The target is a DUF3630 domain-containing protein from Colwelliaceae.

Target sequence: MTNVSKCQLTDDALVLINFNFNWHQDDIRDLATNVFSLLPEHRIIEHIVGADREYYRFKFLSEYLILHFESYSNSCWLEAEDQLENPALAIIATQLNNAIN

Starting nanobody, numbered sequentially along the chain: QVQLQESGGGLVQAGGSLRLSCAASGNISNIYAVGWYRQAPGKERELVASIFVNGNKNYADSVKGRFTISRDNAKNTVYLQMNSLKPEDTAVYYCAAIDAERDPSTRLILGVTTYWGQGTQVTVSS

Co-folded model of the target and the binder:
């Protein structure tokens, strides 16, 4: 089962992720676990928790990426660590979309 | 179905140059991105350079200024020009073609297929 309801790769090199419910800060770790369960062969490098924002730095297909959560706006997005276009972003977007019913 | 064939590898002395080619067969008319990856013994496979359908190019820091990726659409081929080669560049080089179908109105990815080549050995002697 996945909580992901929509996933969009943008022209600004972002993967926007929507979930199927209105989530709060204490849901973030469960949501992140769900997202990572859909990405085979990932490795989480760093998890940082701030007041309104939380992110996971991880490795996938030899690329360093960041999964962001901002609880106030209910926003979740992925980007490459260097913020540039990266082929891994398209692959991730497809893995997440394949999980959506 | 798409097949990729790398060529252009070989043995070269440090400071020398090689040009790798990744020739694609079949119906890759809208390749989202092509990436060159390399893997040295005992190391993880790493992205070296990529070129996107919009023409944007990215390089690993270790190769910036020395390597250039380019595309010849008429030949359905992507090149990696490798100059000022160092022993640290020794690896098997693989190309990967990422065929991603997007809905232009929703930006949803409809499907992704990644095709990998068999690899070509590059050996840089000191």
């Amino acid at each position: 089962m996945t909580n992901v309801s929509k996933c969009q790769l943008t022209d600004d090199a972002l993967v926007l992720i929507n979930f199927n419910f209105n989530w709060h800060q204490d849901d973030i770790r469960d949501l992140a676990t769900n997202v990572f369960s859909l990405l085979p062969e990932h490795r989480i490098i760093e998890h940082i928790v701030g007041a309104d924002r939380e992110y996971y730095r991880f490795k996938f297909l030899s690329e360093y990426l960041i999964l962001h959560f901002e609880s106030y706006s209910n926003s979740c997005w992925l980007e490459a660590e260097d913020q540039l276009e990266n082929p891994a972003l398209a692959i991730i977007a497809t893995q997440l979309n394949n999980a959506i019913n | 179905q798409v097949q990729l064939q790398e060529s252009g590898g070989g043995l070269v002395q440090a400071g020398g140059s090689l040009r790798l080619s990744c020739a694609a067969s079949g119906n890759i008319s809208n390749i989202y991105a092509v990436g060159w990856y390399r893997q040295a013994p005992g190391k993880e496979r790493e992205l070296v350079a990529s070129i996107f359908v919009n023409g944007n190019k990215n390089y690993a820091d270790s190769v910036k200024g020395r390597f250039t990726i380019s595309r010849d659409n008429a030949k359905n081929t992507v090149y990696l020009q490798m100059n000022s080669l160092k022993p640290e560049d020794t690896a098997v080089y693989y190309c990967a073609a990422i065929d991603a179908e997007r809905d232009p109105s929703t930006r949803l990815i409809l499907g992704v297929t990644t095709y990998w080549g068999q690899g070509t050995q590059v050996t840089v002697s000191s």

All structures and effects of sequence changes described here are computed predictions, not measurements.

## Mutant 1

F52W + I98A underperforms the starting design in silico. The binder's F52, in CDR2, lies against target E85, N86 and P87, while I98 in CDR3 grazes P87 and I91. The model cannot place the mutant reliably. A larger ring may crowd the site, or alanine may leave a gap, but the pair does not separate these possibilities.

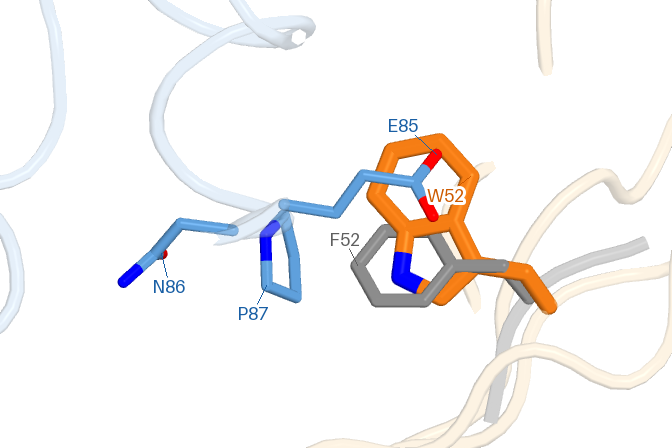
F52W overlaid on the earlier pose near E85, N86 and P87, with the old side chain gray, the new one orange and target residues blue. Throughout, dashed lines are the polar contacts of just the one model drawn; the discussion ignores those that don't recur across predictions.

## Mutant 2

Y32H + R102L gives a predicted loss. In the incumbent, still the starting design, Y32 of CDR1 rests on target L9 and A90, and R102 of CDR3 forms a salt bridge with target D11. The mutant's pose is uncertain. Histidine offers less nonpolar surface and leucine cannot pair with an acid, so either could be responsible.

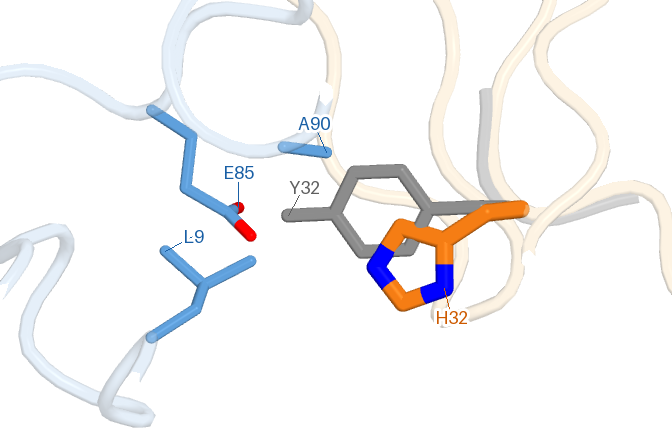
Y32H overlaid on the earlier pose, with target L9, E85 and A90.

## Mutant 3

With Y32M + I109T, predicted affinity decreases. Both original residues touch target L9, one from CDR1 and the other from CDR3. No dependable complex emerges, but trading a ring for a flexible chain and isoleucine for a smaller, polar residue plausibly weakens the cover over that leucine.

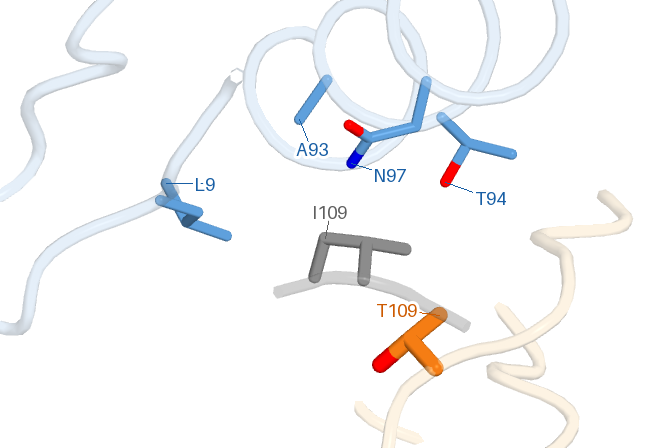
I109T overlaid on the earlier pose, with target L9, A93, T94 and N97.

## Mutant 4

Y32I + N58T also underperforms in silico. The swaps replace the ring over target L9 and A90 and a CDR2 asparagine that hydrogen-bonds to the backbone of target E85. Both newcomers branch close to the main chain and may lack the reach of the originals, though the pose is too uncertain to tell.

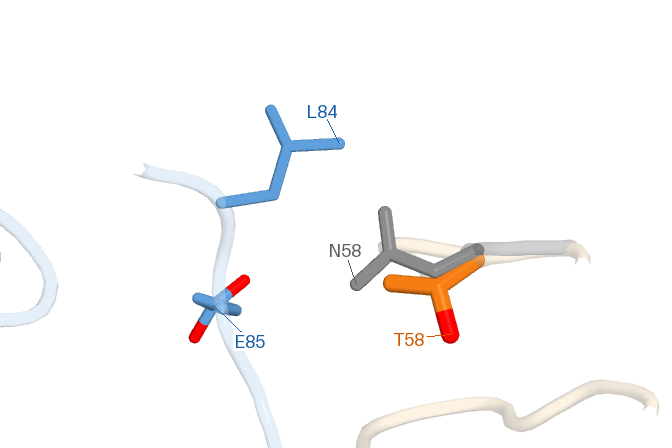
N58T overlaid on the earlier pose, with target L84 and E85.

## Mutant 5

L110T + T113N brings a large predicted gain. Neither CDR3 position contacts the target consistently beforehand, and afterwards N113 only brushes target T94. Their neighbors change more: binder R102 and I109 now lie against target D11, and T114 against T94. The benefit may therefore come indirectly, through the shape of the loop. Both swaps are carried forward.

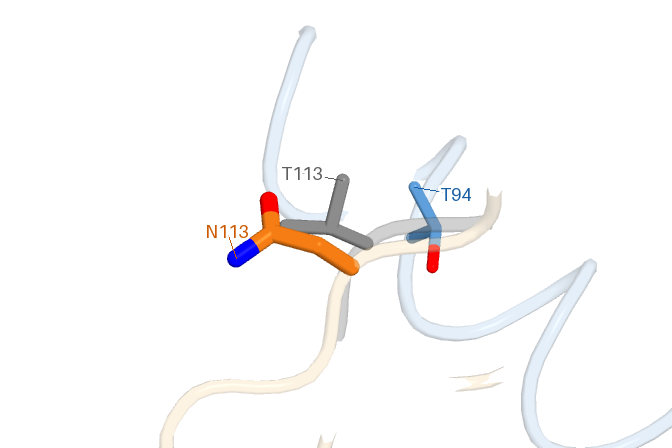
T113N near target T94, with the old binder overlaid on the new pose.

## Mutant 6

N54R + V112I leaves predicted affinity essentially unchanged. In CDR2, position 54 exchanges a hydrogen bond to target E85 for a salt bridge with D11, while isoleucine at 112 covers target L9 and A90 as valine did. Binder I98 gains contact with P87 and R45 loses L61. These trades seem to balance, and the incumbent stays.

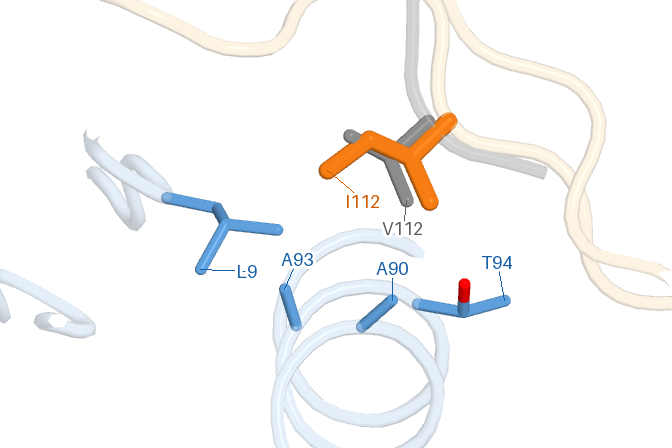
V112I beside target L9, A90, A93 and T94.

## Mutant 7

For N56G + T114S, the predicted loss is large. The incumbent's N56 hydrogen-bonds to target E85, and its T114 sits against helix residues I91 and T94, hydrogen-bonding to the latter. The mutant finds no reliable placement. Serine keeps the hydroxyl but drops a methyl group, which may cost nonpolar contact, and glycine may loosen CDR2.

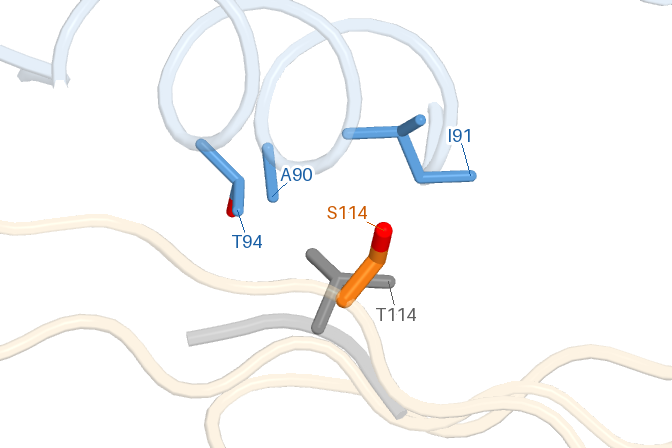
T114S overlaid on the earlier pose, with target A90, I91 and T94.

## Mutant 8

G111F + T114L outperforms the incumbent in silico. Glycine had no lasting contact, whereas F111 spreads across target L9, A90, A93 and T94, and its backbone hydrogen-bonds to N97. The ring appears well suited to this largely nonpolar patch between strand and helix. L114 keeps the contact with target I91 but gives up threonine's hydrogen bond.

Elsewhere, binder Y32 meets L9 and A90, and L47 gains a backbone hydrogen bond with L61, while R102 and R107 lose some contacts around target D11 and D12. The pair joins the incumbent.

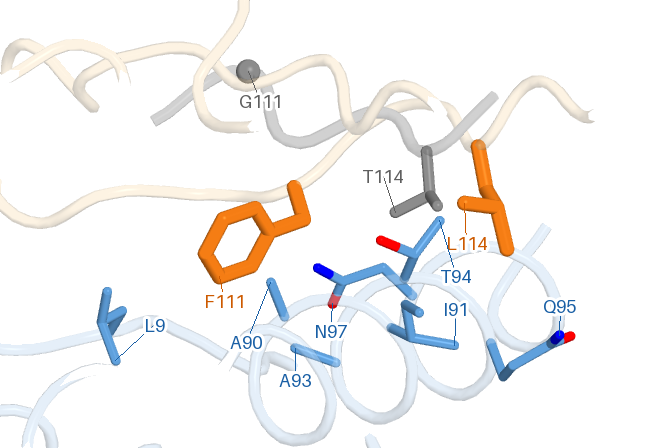
G111F and T114L among target L9, A90, I91, A93, T94, Q95 and N97.

## Mutant 9

N56D + Y59H makes no appreciable difference in silico. These CDR2 residues lose their hydrogen bonds to target E85 and Q83, respectively, as might be expected at 56 when an acid faces an acid. Binder N54 also releases E85, but Y32 bonds to it instead. The polar network here seems able to rearrange, and the incumbent is retained.

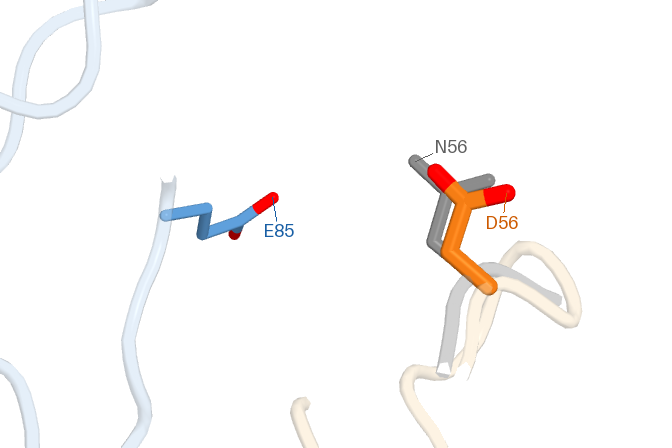
N56D beside target E85.

## Mutant 10

Predicted affinity increases with V34T + V112T. Position 34 in CDR1 stays out of regular contact, and position 112 only skims target T94 and N98, before and after. Binder D103 and T106 actually lose hydrogen bonds to target Q8. The contacts do not explain the gain, but both threonines are kept.

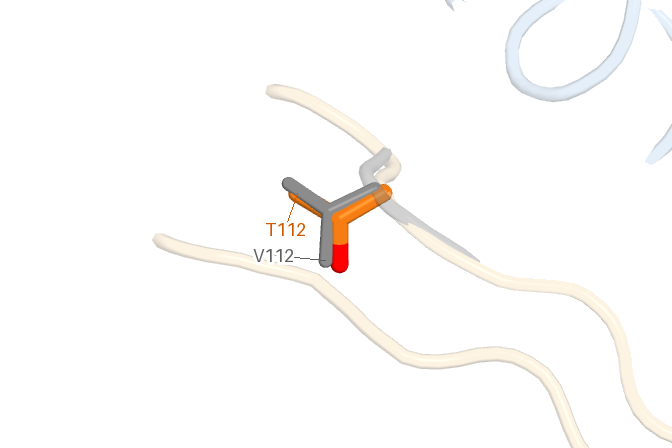
V112T, with no target residue near enough to be drawn.

## Mutant 11

F52L + F111V underperforms by a wide margin in silico. L52 still reaches target E85 and P87 but misses N86. V111 retains only A90 from phenylalanine's broad footprint, and the backbone bond to N97 disappears. Binder contacts with target S62 and E63 also fall away. Smaller aliphatic groups probably cannot cover what the two rings did.

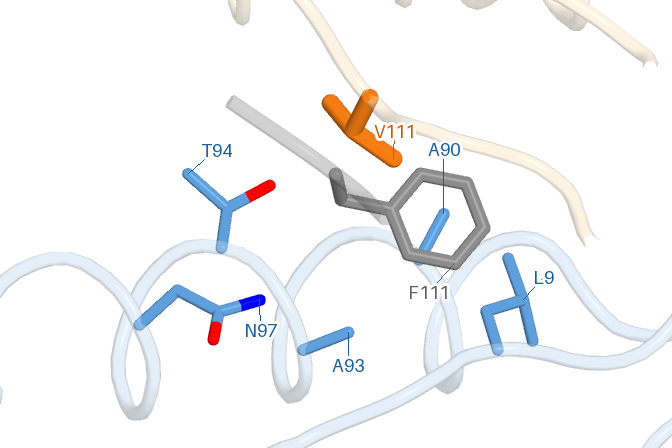
F111V with target L9, A90, A93, T94 and N97.

## Mutant 12

F111Y + L114M produces a large predicted loss. The model no longer settles on a pose, so the new contacts are unknown. Tyrosine may push a hydroxyl into the nonpolar patch around target L9 and A90, or flexible methionine may fit I91 less well than branched leucine. Even conservative swaps can be costly together.

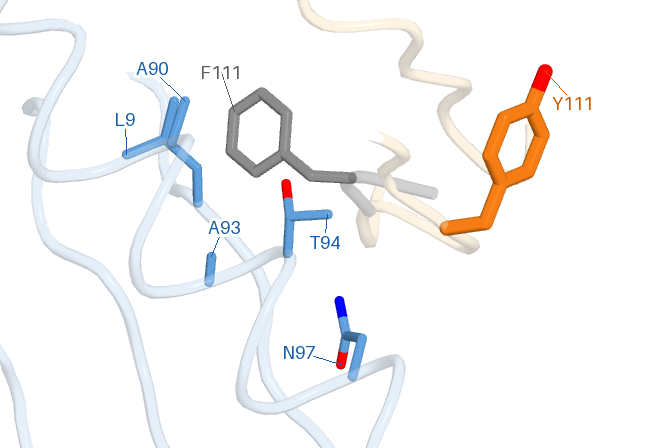
F111Y overlaid on the earlier pose, with target L9, A90, A93, T94 and N97.

## Mutant 13

With S50I + L108F, predicted affinity decreases sharply. I50 in CDR2 touches target P87 as serine did, and F108 in CDR3 adds L9 and L16 to leucine's contacts with Q8 and T10. However, binder Y32 loses A90, and framework L47 loses both E63 and its backbone bond to L61. The added bulk may shift the binder, sacrificing distant contacts for local ones.

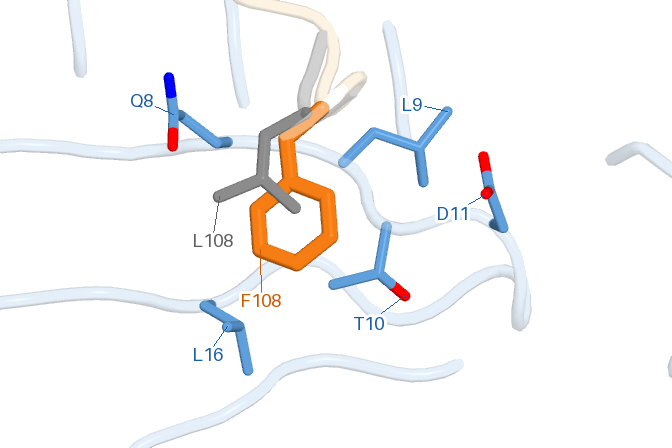
L108F with target Q8, L9, T10, D11 and L16.

## Mutant 14

Y32F + N58G underperforms in silico. Binder Y32 rested on target A90, whereas F32 only grazes L9. Glycine gives up N58's hydrogen bonds to target Q83 and the E85 backbone, along with its contact with P87. New bonds from binder D103 and T106 to Q8 apparently do not compensate.

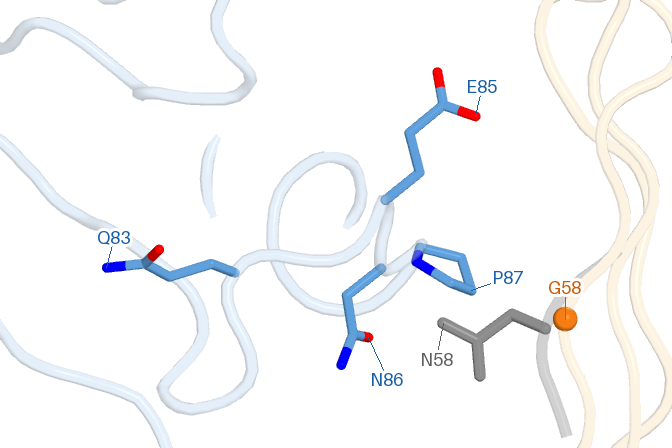
N58G with target Q83, E85, N86 and P87.

## Mutant 15

I28T + N58K yields a predicted gain. Position 28 in CDR1 has no persistent contact in either form. K58 keeps the contact with target P87 and replaces asparagine's hydrogen bonds with salt bridges to E63 and D82. A long, positive side chain suits these acids, making lysine the likelier contributor, although it is not tested alone. Binder Y32 takes over from N54 in bonding to E85, and E44 shifts from target S62 to E41. This mutant becomes the incumbent.

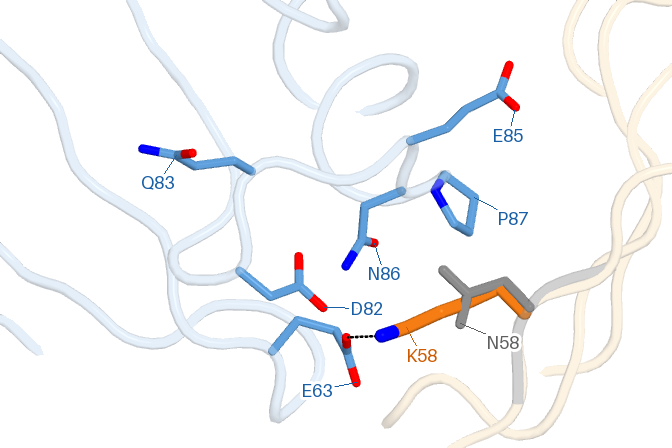
N58K with target E63, D82, Q83, E85, N86 and P87.

## Mutant 16

S50K + N56R causes a steep decrease in predicted affinity. The incumbent's small S50 sits against target P87, and N56 hydrogen-bonds to E85. No trustworthy pose results. Positive charge might seem to suit this acidic region, but lysine may not fit beside the proline, and clustering both charges near binder K58 may create repulsion.

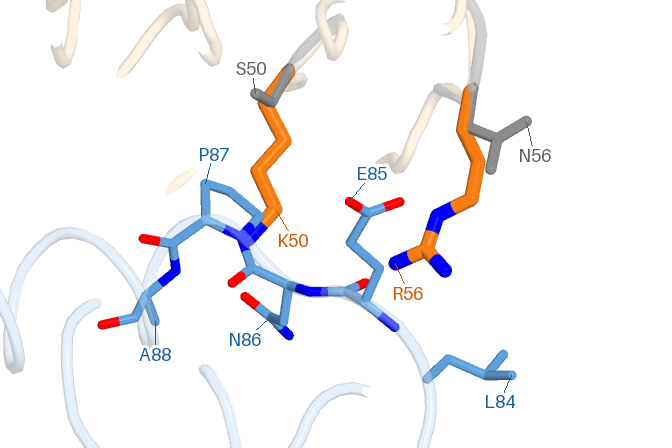
S50K and N56R overlaid on the earlier pose, with target L84, E85, N86, P87 and A88.

## Mutant 17

The predicted loss from Y32L + I109V is large. Y32 covered target L9 and A90 and hydrogen-bonded to E85, while L32 keeps only a glancing contact with L9. V109 preserves both side-chain contact and backbone pairing with L9, which points toward the tyrosine as the costlier loss. Binder T110 and F111 also lose their bonds to Q8 and N97.

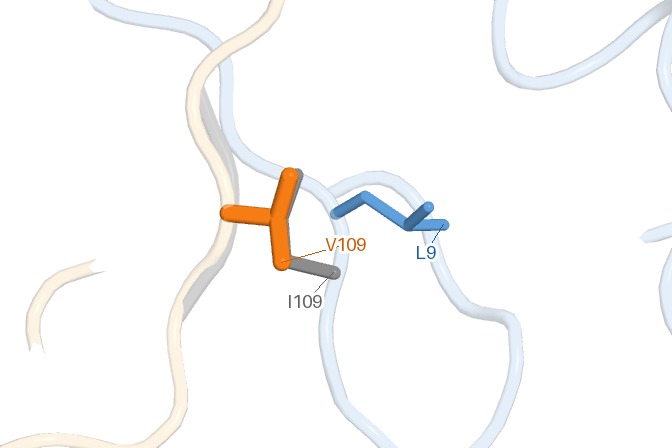
I109V beside target L9.

## Mutant 18

T110Y + L114H underperforms the incumbent in silico. Position 110 trades a hydrogen bond to target Q8 for contact with N97. H114 lies against T94 and Q95, leaving behind I91, plausibly a better partner for leucine. Binder R107 also loses its salt bridge to D11, although D103 and T106 pick up Q8.

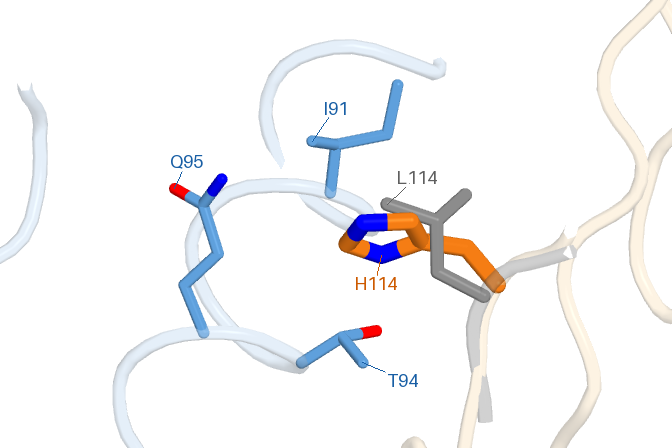
L114H with target I91, T94 and Q95.

## Mutant 19

F111D + N113T leads to a large predicted loss. Aspartate holds none of F111's contacts with target L9, A90, A93, T94 and N97, while the restored T113 brushes T94 just as asparagine did. Binder T112 gains a hydrogen bond to T94 and T110 loses one to Q8. A short, charged group on a nonpolar patch is the likely problem.

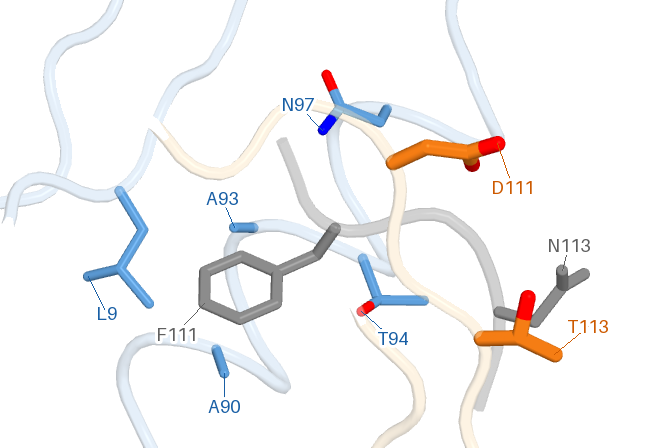
F111D and N113T with target L9, A90, A93, T94 and N97.

## What the predictions favor

The best design is mutant 15, carrying I28T + V34T + N58K + L110T + G111F + V112T + T113N + T114L. It far outperforms the start in silico, and its interface is modelled with confidence.

Final sequence: QVQLQESGGGLVQAGGSLRLSCAASGNTSNIYATGWYRQAPGKERELVASIFVNGNKKYADSVKGRFTISRDNAKNTVYLQMNSLKPEDTAVYYCAAIDAERDPSTRLITFTNLYWGQGTQVTVSS

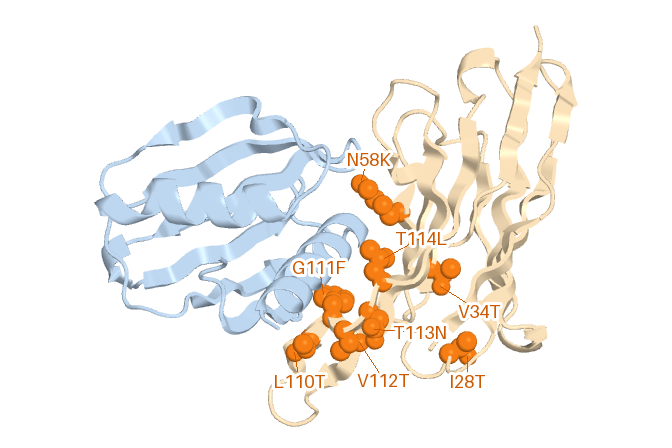
The final complex, with the target pale blue, the binder pale orange and side chains that differ from the start as orange spheres.

The predictions favor nonpolar cover over target L9 and the helix face from A90 to T94. The binder supplies it with phenylalanine at 111, isoleucine at 109, leucine at 114 and tyrosine at 32, whose hydroxyl can also reach E85. Around target P87, they favor phenylalanine at 52 and a small serine at 50.

The target's acids are met by well-placed positive side chains: lysine at 58 for E63 and D82, and arginines at 102 and 107 for D11. Backbone hydrogen bonds join binder I109 to target L9, F111 to N97 and framework L47 to L61.

Because every swap comes in a pair, individual preferences remain inferences. With that caution, the predictions argue against replacing Y32 or F52, putting a small or polar group at 111, losing contact with target I91 at 114, enlarging 50 and 108 together, or adding positive charge at both 50 and 56.